Substitutions in an antibody against an iron-molybdenum cofactor biosynthesis domain

The target is a bacterial protein containing a dinitrogenase iron-molybdenum cofactor biosynthesis domain. The site spans several strands and the loops and helices beside them, and mixes acidic residues with arginines, tyrosines and aliphatic side chains.

Target sequence: MRIAIPIWEEKVSPVFDTAARLLIVEIENRKEASRYVTYLDEQDMPRKCSRIREMEVDFLICGAISRPFSSMLMASGINIIPWISGPTEDVLEAYLQGTLSHPNFLMPGCKKNRLRQKDEPLVFKKSYKQRRKRHGHG

The starting binder is an antibody Fv: VH: EVQLVQSGAEVKKPGSSVKVSCKASGYYSSYSLIHWVRQAPGQGLEWIGYINIRWGTAKYAQKFQGRVTLTSDKSTSTAYMELSSLRSEDTAVYYCARDSLDIGALDVWGQGTTVTVSS VL: DIQMTQSPSSLSASVGDRVTITCRASEHIYRDLSWYQQKPGKVPKLLIYNAKHLKEGVPSRFSGSGSGTDFTLTISSLQPEDVATYYCQHHRGYPSTFGQGTRLEIK

The two are predicted to dock like this:
């Protein structure tokens, strides 16, 4: 499973739409298997979305995200965990431990209602049906 | 200012192991990765792997998988590289280098540790 | 694994010349590439990250360009202190790899 976290000054970027760096983490058996940082130099939304899709990201964990951006990502088969704040490593640890729903990780001033406290973070579910299967050919 | 200080030169026999240390001095982010890179005499740079000091997770180049072990001690800000079953072609300078979330490239290098494998 | 191929393997040029070194990735790596300089007897030094970003303190005669699979390091006016071997490295996933290096000498 692969997750992406937009980062700024070692924290989750407050706004995804303008994020310049993306931490990519490969997860196996609920542990980090590997990571790398990549730059999002693209200035237009469709190219950014295409780039993230090509990286085969399953989940984007981010702060604020615009409706057009989130709609395009979900259509590309990517799930989104929005309105997250905090140090990148603490957010990643909380994700791996299943504690990311804790109010400490909610962006300041973001009141998603009492239902957000039900042990699960809010997720913008992907809308793209995976009709293509991976084959052992390039 | 971050500096990486490595342990001293080693002379080893074939079939033995070597363990090189890399200590970060000065301030550095606990979110950094420490990479290991070697350079045989007259040759280019060869990536060995990295360790995440915070979590102890490591990744290895396939060539070194099974012979190299990367470890860390976050209380002392020290990374270790152990290479086993040494051969003469393992004679090289071994570098540690920092990779930070700020840059995503090897921006600070240790002074290198010369490992000589001879019979 | 992603292979990095540098060209040329070695190069001689005169002081003041424009020098170009290329690096090709075997797979698309976007801009996830860095350039390093290693002067004789010294440790490697980061020059450029993210293909085109000059590290602080690196002289402005150095520049990087490219994306995808083809990348270039340029020295606009070669200086005597630029005698070194230059390496590219990708950091697009794991494992990471270096190019084989380009040795630059003064005629």

Numbering runs sequentially along each chain rather than following an antibody scheme. All structures and binding outcomes here are computed predictions, and none has been measured experimentally. Each step is compared with the baseline, the best design up to that point.

Step 1 substitutes light-chain P to K at position 95, and predicted affinity rises. Neither residue at this CDR-L3 position holds a contact with the target. Elsewhere, heavy-chain W55 gains packing and a hydrogen bond with target E32, while heavy-chain R54 lets go of target E89 and D90. The effect is probably indirect, perhaps through loop shape. K95 joins the baseline.

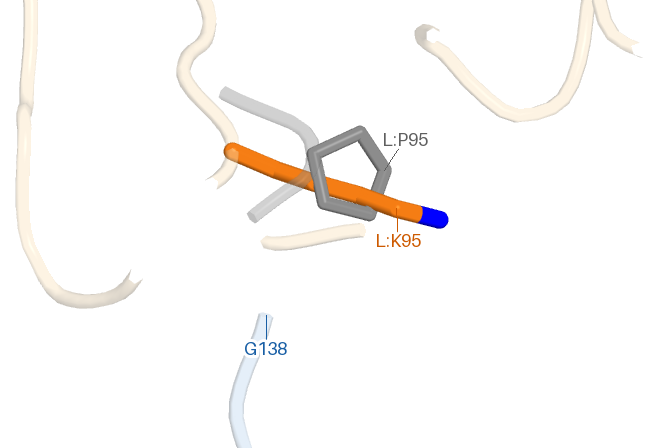
Light-chain P to K at position 95 with target G138, showing the old side chain in gray, the new one in orange and the target in blue. Each close-up shows one of several predicted models, with close polar atoms joined by dashes; the text follows the consensus of the predictions, so the two can differ.

Step 2, light-chain R to Y at position 92, is predicted to be neutral. The arginine only grazes target Y36, whereas the tyrosine rests against it, and heavy-chain R54 recovers target E89 and D90. These contacts bring no clear advantage, so the baseline stays.

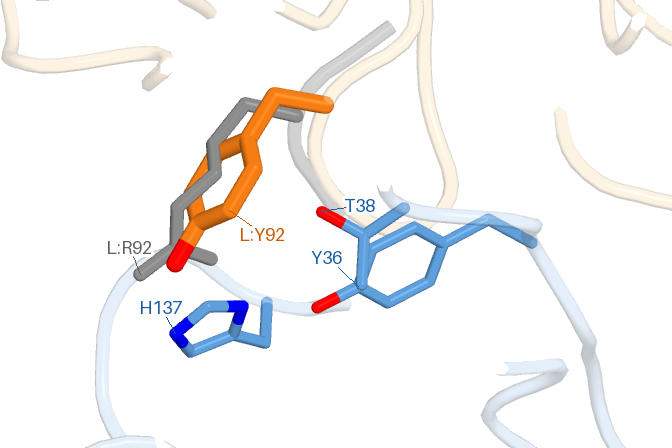
Light-chain R to Y at position 92, with target Y36, T38 and H137.

Step 3, light-chain D to T at position 32, is strongly disfavored by the calculation. This CDR-L1 aspartate lies against target T38 and hydrogen-bonds to it and to the backbone of target Y39. Branched, uncharged threonine may fit that strand poorly, but the complex cannot be modelled reliably enough to tell.

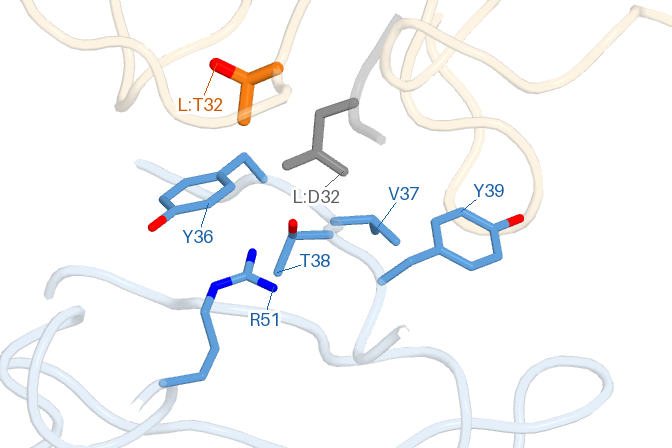
Light-chain D to T at position 32, with target T38, Y39 and R51.

Step 4 combines heavy-chain L to Y at position 33 and R to P at position 54 with light-chain N to L at position 50 and G to A at position 93. Predicted affinity falls. Heavy-chain Y33 reaches beyond target R35 to E32 and S34, but the proline gives up a salt bridge to target E93. The leucine contacts target R21 in place of Y39, and the alanine makes no lasting contact. The binder shifts and loses CDR-H2 hydrogen bonds, with no single substitution identifiable as the cause.

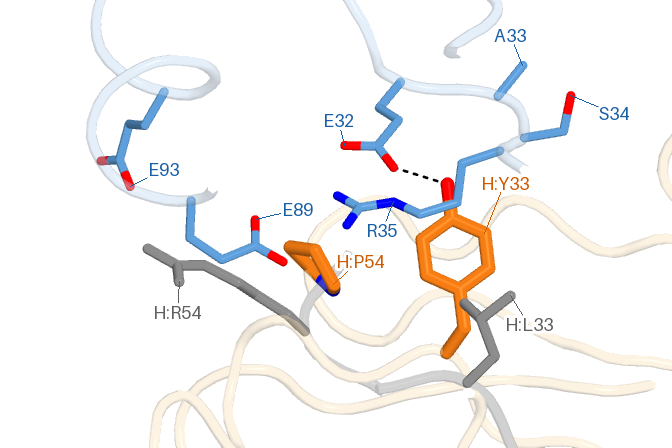
Heavy-chain L to Y at position 33 and R to P at position 54, with target E32, S34, R35 and E93.

In step 5, heavy-chain N to Y at position 52, the design is predicted to bind much more weakly. The CDR-H2 asparagine hydrogen-bonds to target E32. The variant cannot be placed with confidence, so crowding by the larger ring is only a plausible guess.

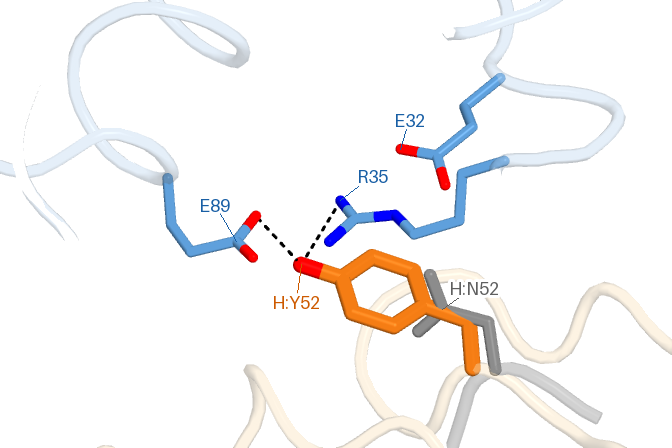
Heavy-chain N to Y at position 52, with target E32, R35 and E89.

Step 6, light-chain Y to P at position 94, outperforms the baseline in silico. Tyrosine contacts target S34, while proline sits against both S34 and Y36. Its compact ring may fit the strand more closely and steady CDR-L3. P94 is carried forward with K95.

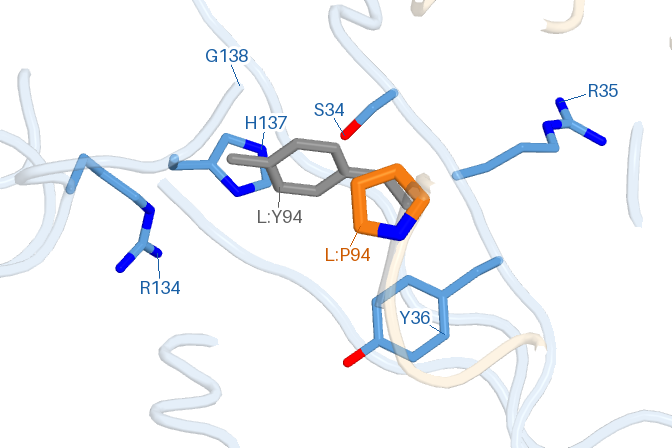
Light-chain Y to P at position 94, with target S34, R35 and Y36.

Step 7 takes heavy-chain Y to V at position 27, L to Y at position 33 and D to N at position 102, plus light-chain G to N at position 93. Predicted affinity falls sharply. In CDR-H3, N102 keeps its backbone hydrogen bond to target R21 but loses the aspartate's bonds to the backbone of target E9 and E10. The valine loses a faint contact with target E10, and light-chain N93 meets target Y36. As in step 4, heavy-chain Y33 accompanies a shifted binder and broken CDR-H2 hydrogen bonds, which makes it a suspect without isolating it.

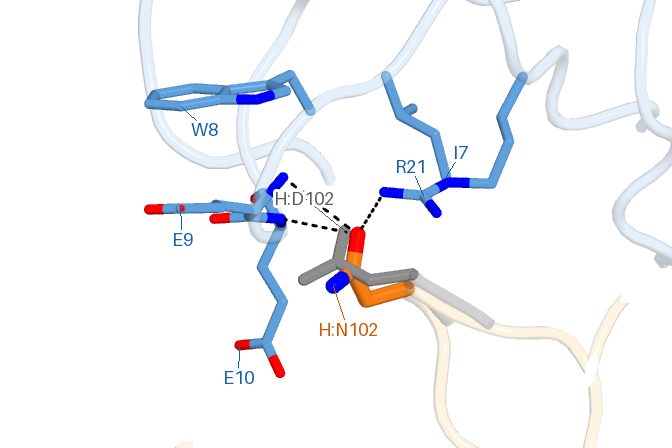
Heavy-chain D to N at position 102, with target E9, E10 and R21.

Step 8 pairs heavy-chain Y to S at position 31 with light-chain D to Y at position 32, H to T at position 91 and P to G at position 94. The set is predicted to be highly deleterious. In that order, the old residues engage target E10 and E89, T38 and Y39, the V37 backbone, and S34 and Y36. No dependable arrangement emerges, so the new contacts are unknown.

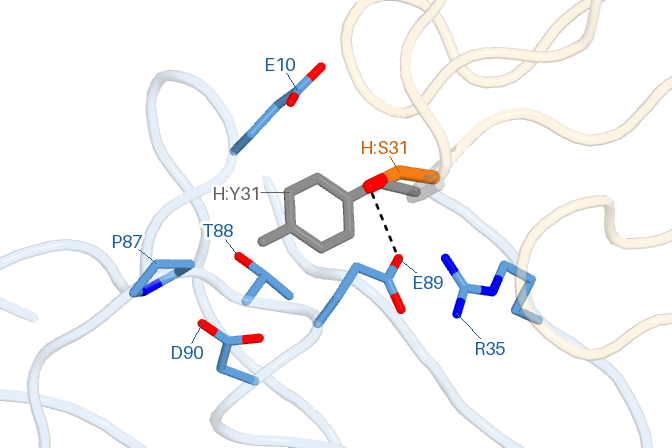
Heavy-chain Y to S at position 31, with target E10, T88 and E89.

Step 9 makes heavy-chain Y to F at position 50, T to S at position 57 and D to E at position 102, with light-chain Y to K at position 49. It underperforms greatly in silico. Phenylalanine lacks the hydroxyl that bonds to the backbone of target R35, and light-chain H91 loses its bond to the backbone of target V37. The glutamate preserves the aspartate's contacts, the serine meets target A33, and the lysine has no stable partner. The lost strand bonds are a possible explanation.

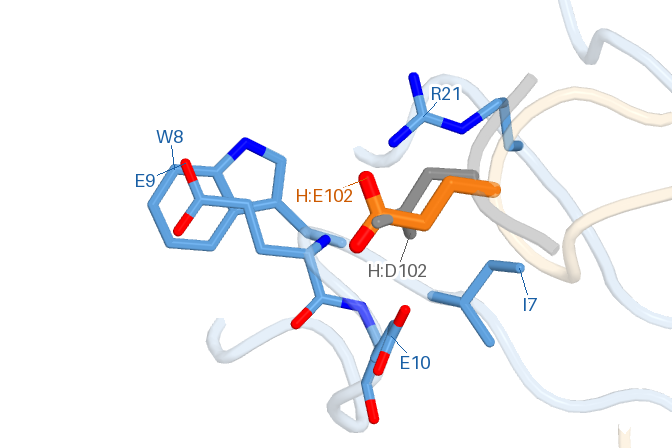
Heavy-chain D to E at position 102, with target E9, E10 and R21.

Step 10, heavy-chain W to F at position 55, leaves predicted affinity about level. Both rings lie on target E93, and phenylalanine also reaches L92 in the same helix. A smaller aromatic seems sufficient, but the baseline is unchanged.

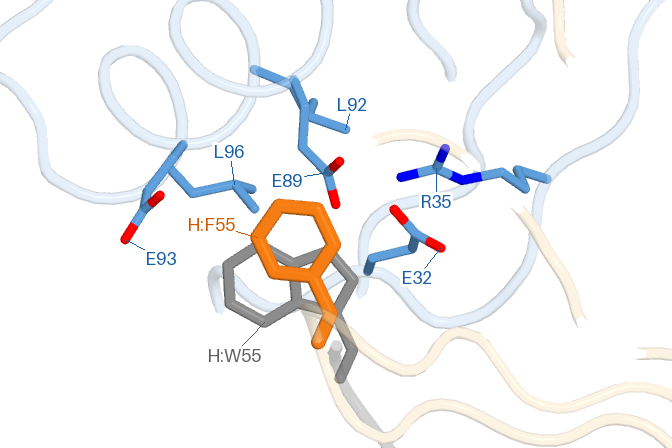
Heavy-chain W to F at position 55, with target L92, E93 and L96.

Step 11 joins heavy-chain L to V at position 33 and L to R at position 101 with light-chain D to E at position 32 and H to R at position 53. The calculation disfavors it. The new light-chain residues add salt bridges to target R51 and D41 respectively, and the valine still touches target R35. Heavy-chain R101, however, trades leucine's packing against target L23 and T88 for a backbone bond to R21. Exposed salt bridges may not repay lost nonpolar contact.

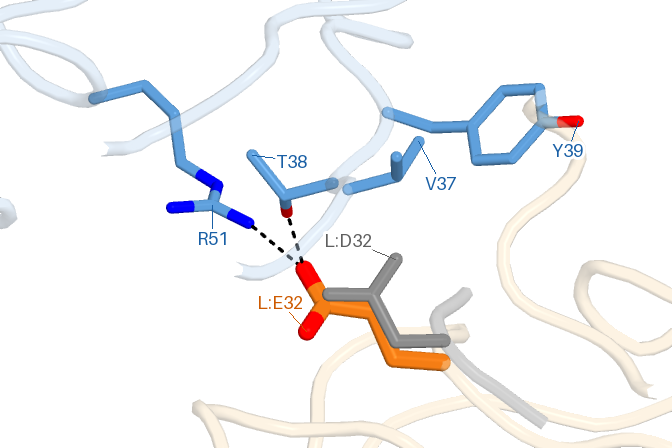
Light-chain D to E at position 32, with target T38, Y39 and R51.

Step 12, heavy-chain T to S at position 57, is neither favored nor disfavored by the calculation. Threonine only brushes target E32 and A33, while serine hydrogen-bonds to E32. Such a bond competes with water and may be worth little. The baseline keeps threonine.

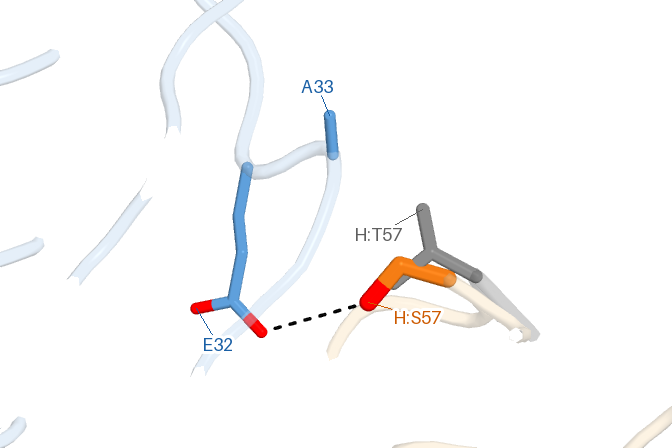
Heavy-chain T to S at position 57, with target E32 and A33.

Step 13 brings heavy-chain K to G at position 59 and L to E at position 101, with light-chain Y to F at position 30 and Y to T at position 49. The design is predicted to bind far more weakly. The glycine abandons target S34, and the glutamate bonds to target R21 and Y39 but leaves L23 and T88. The phenylalanine cannot keep tyrosine's hydrogen bond to target E54, and the threonine loses a marginal contact with target R21. The whole binder moves, and the causes cannot be separated.

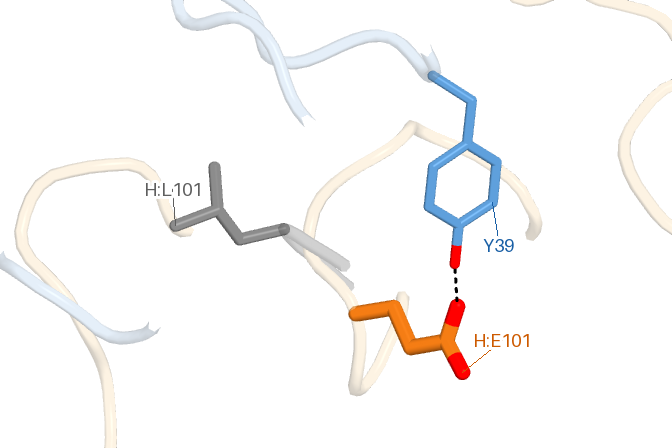
Heavy-chain L to E at position 101, with target Y39 and the old binder laid onto the new pose.

Step 14 combines heavy-chain K to T at position 59 with light-chain Y to L at position 30, D to N at position 32 and H to F at position 53. Predicted affinity falls steeply. The threonine only skims target S34, the leucine loses the bond to target E54, and light-chain H91 releases the target V37 backbone. The asparagine and phenylalanine keep their predecessors' contacts, although removing a negative charge near target R51 could still matter.

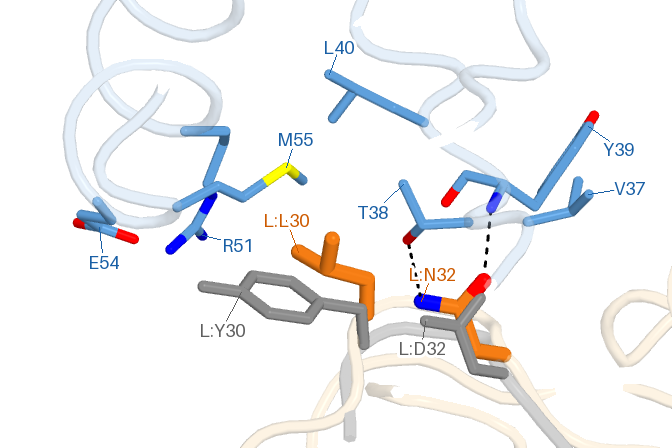
Light-chain D to N at position 32 and Y to L at position 30, with target T38, R51 and E54.

Step 15, light-chain D to M at position 32, is predicted to be strongly deleterious. Methionine lies against target Y36 and T38 but forms neither of aspartate's hydrogen bonds. Light-chain R31 and H53 also lose target Y39, suggesting that nonpolar bulk cannot replace this polar anchor.

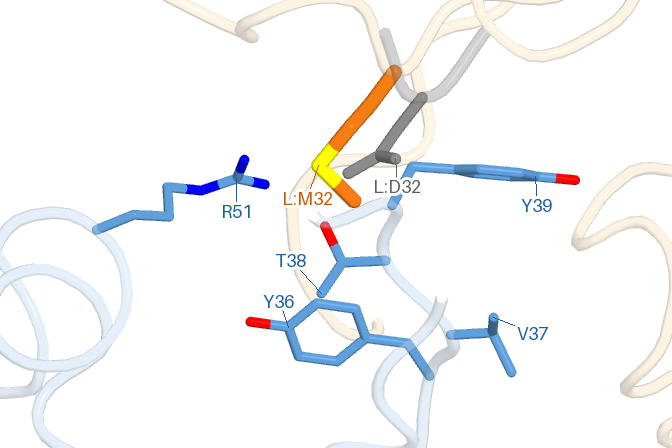
Light-chain D to M at position 32, with target Y36, T38 and Y39.

Step 16 combines heavy-chain W to F at position 55 and T to S at position 57 with light-chain Y to H at position 30 and R to Y at position 92. The design is predicted to bind more tightly. Heavy-chain F55 spreads across target E32, L92, E93 and L96, while S57 bonds to target E32 and rests on A33. The histidine hydrogen-bonds to target R51 in place of tyrosine's bond to E54, and light-chain Y92 makes only glancing contacts. Three of these substitutions are neutral singly and the histidine is untested alone, so the gain could come from it or from the combination. All four enter the baseline.

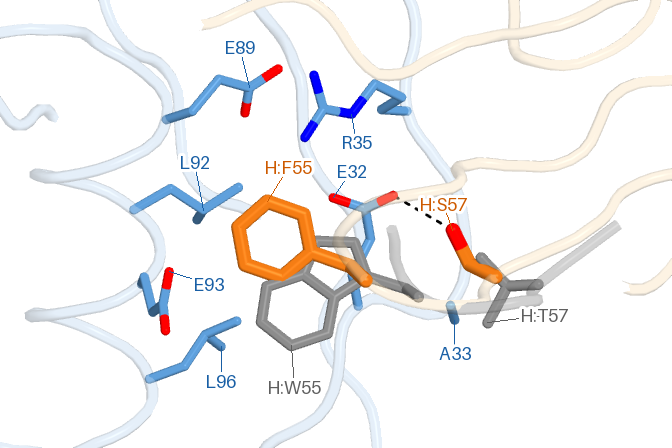
Heavy-chain W to F at position 55 and T to S at position 57, with target E32, A33, L92, E93 and L96.

Step 17, light-chain D to H at position 32, underperforms by a wide margin in silico. Histidine keeps the hydrogen bonds to target T38 and the Y39 backbone, so local contacts do not explain the result. Farther off, heavy-chain S30 loses packing with target E10 and heavy-chain S32 loses its bond to target E89. Aspartate's charge and small size may both matter.

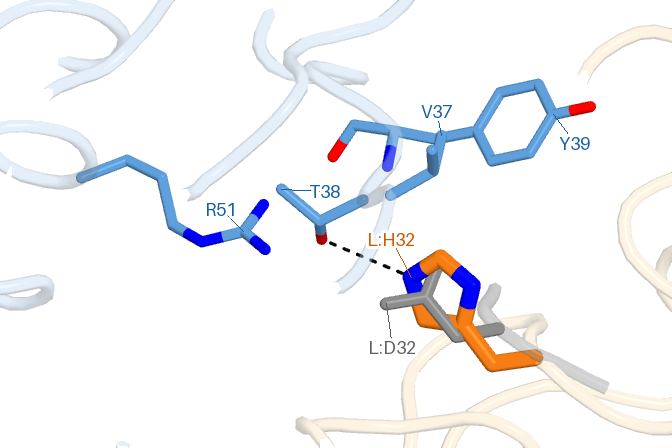
Light-chain D to H at position 32, with target T38, Y39 and R51.

The best design overall comes from step 16 and is predicted to bind far more tightly than the start. It carries heavy-chain F55 and S57 and light-chain H30, Y92, P94 and K95.

Final sequence: VH: EVQLVQSGAEVKKPGSSVKVSCKASGYYSSYSLIHWVRQAPGQGLEWIGYINIRFGSAKYAQKFQGRVTLTSDKSTSTAYMELSSLRSEDTAVYYCARDSLDIGALDVWGQGTTVTVSS VL: DIQMTQSPSSLSASVGDRVTITCRASEHIHRDLSWYQQKPGKVPKLLIYNAKHLKEGVPSRFSGSGSGTDFTLTISSLQPEDVATYYCQHHYGPKSTFGQGTRLEIK

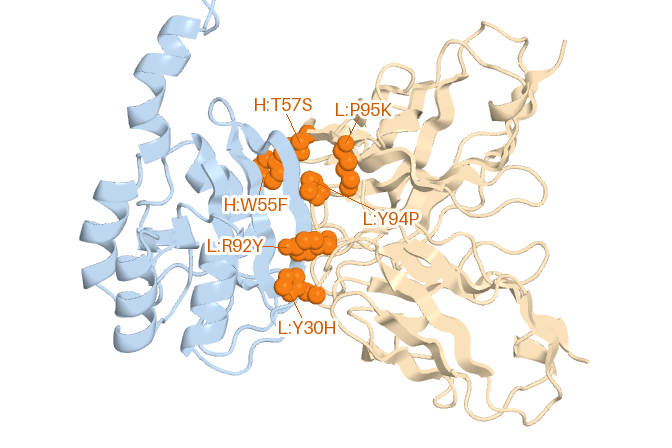
The final complex, with the target in pale blue, the binder in pale orange and side chains that differ from the start as orange spheres.

The predictions most clearly favor keeping two small polar residues: light-chain D32 against target T38 and Y39, and heavy-chain N52 against target E32. In CDR-L3 they favor proline at position 94, over target S34 and Y36, and lysine rather than proline at 95. As a group, they favor heavy-chain F55 on the target helix around L92, a small hydroxyl at heavy-chain 57 beside target E32, light-chain H30 at target R51, and light-chain Y92.

Less certainly, since the evidence comes from combined substitutions, they favor leucines at heavy-chain 33 and 101 for packing, the hydroxyl of heavy-chain Y50 for the target R35 backbone, and positive heavy-chain R54 for target D90 and E93. They argue against replacing light-chain D32, against tyrosine at heavy-chain 52 and perhaps 33, and tentatively against charge at heavy-chain 101 or any new contact gained at the cost of hydrogen bonds to the target's strands.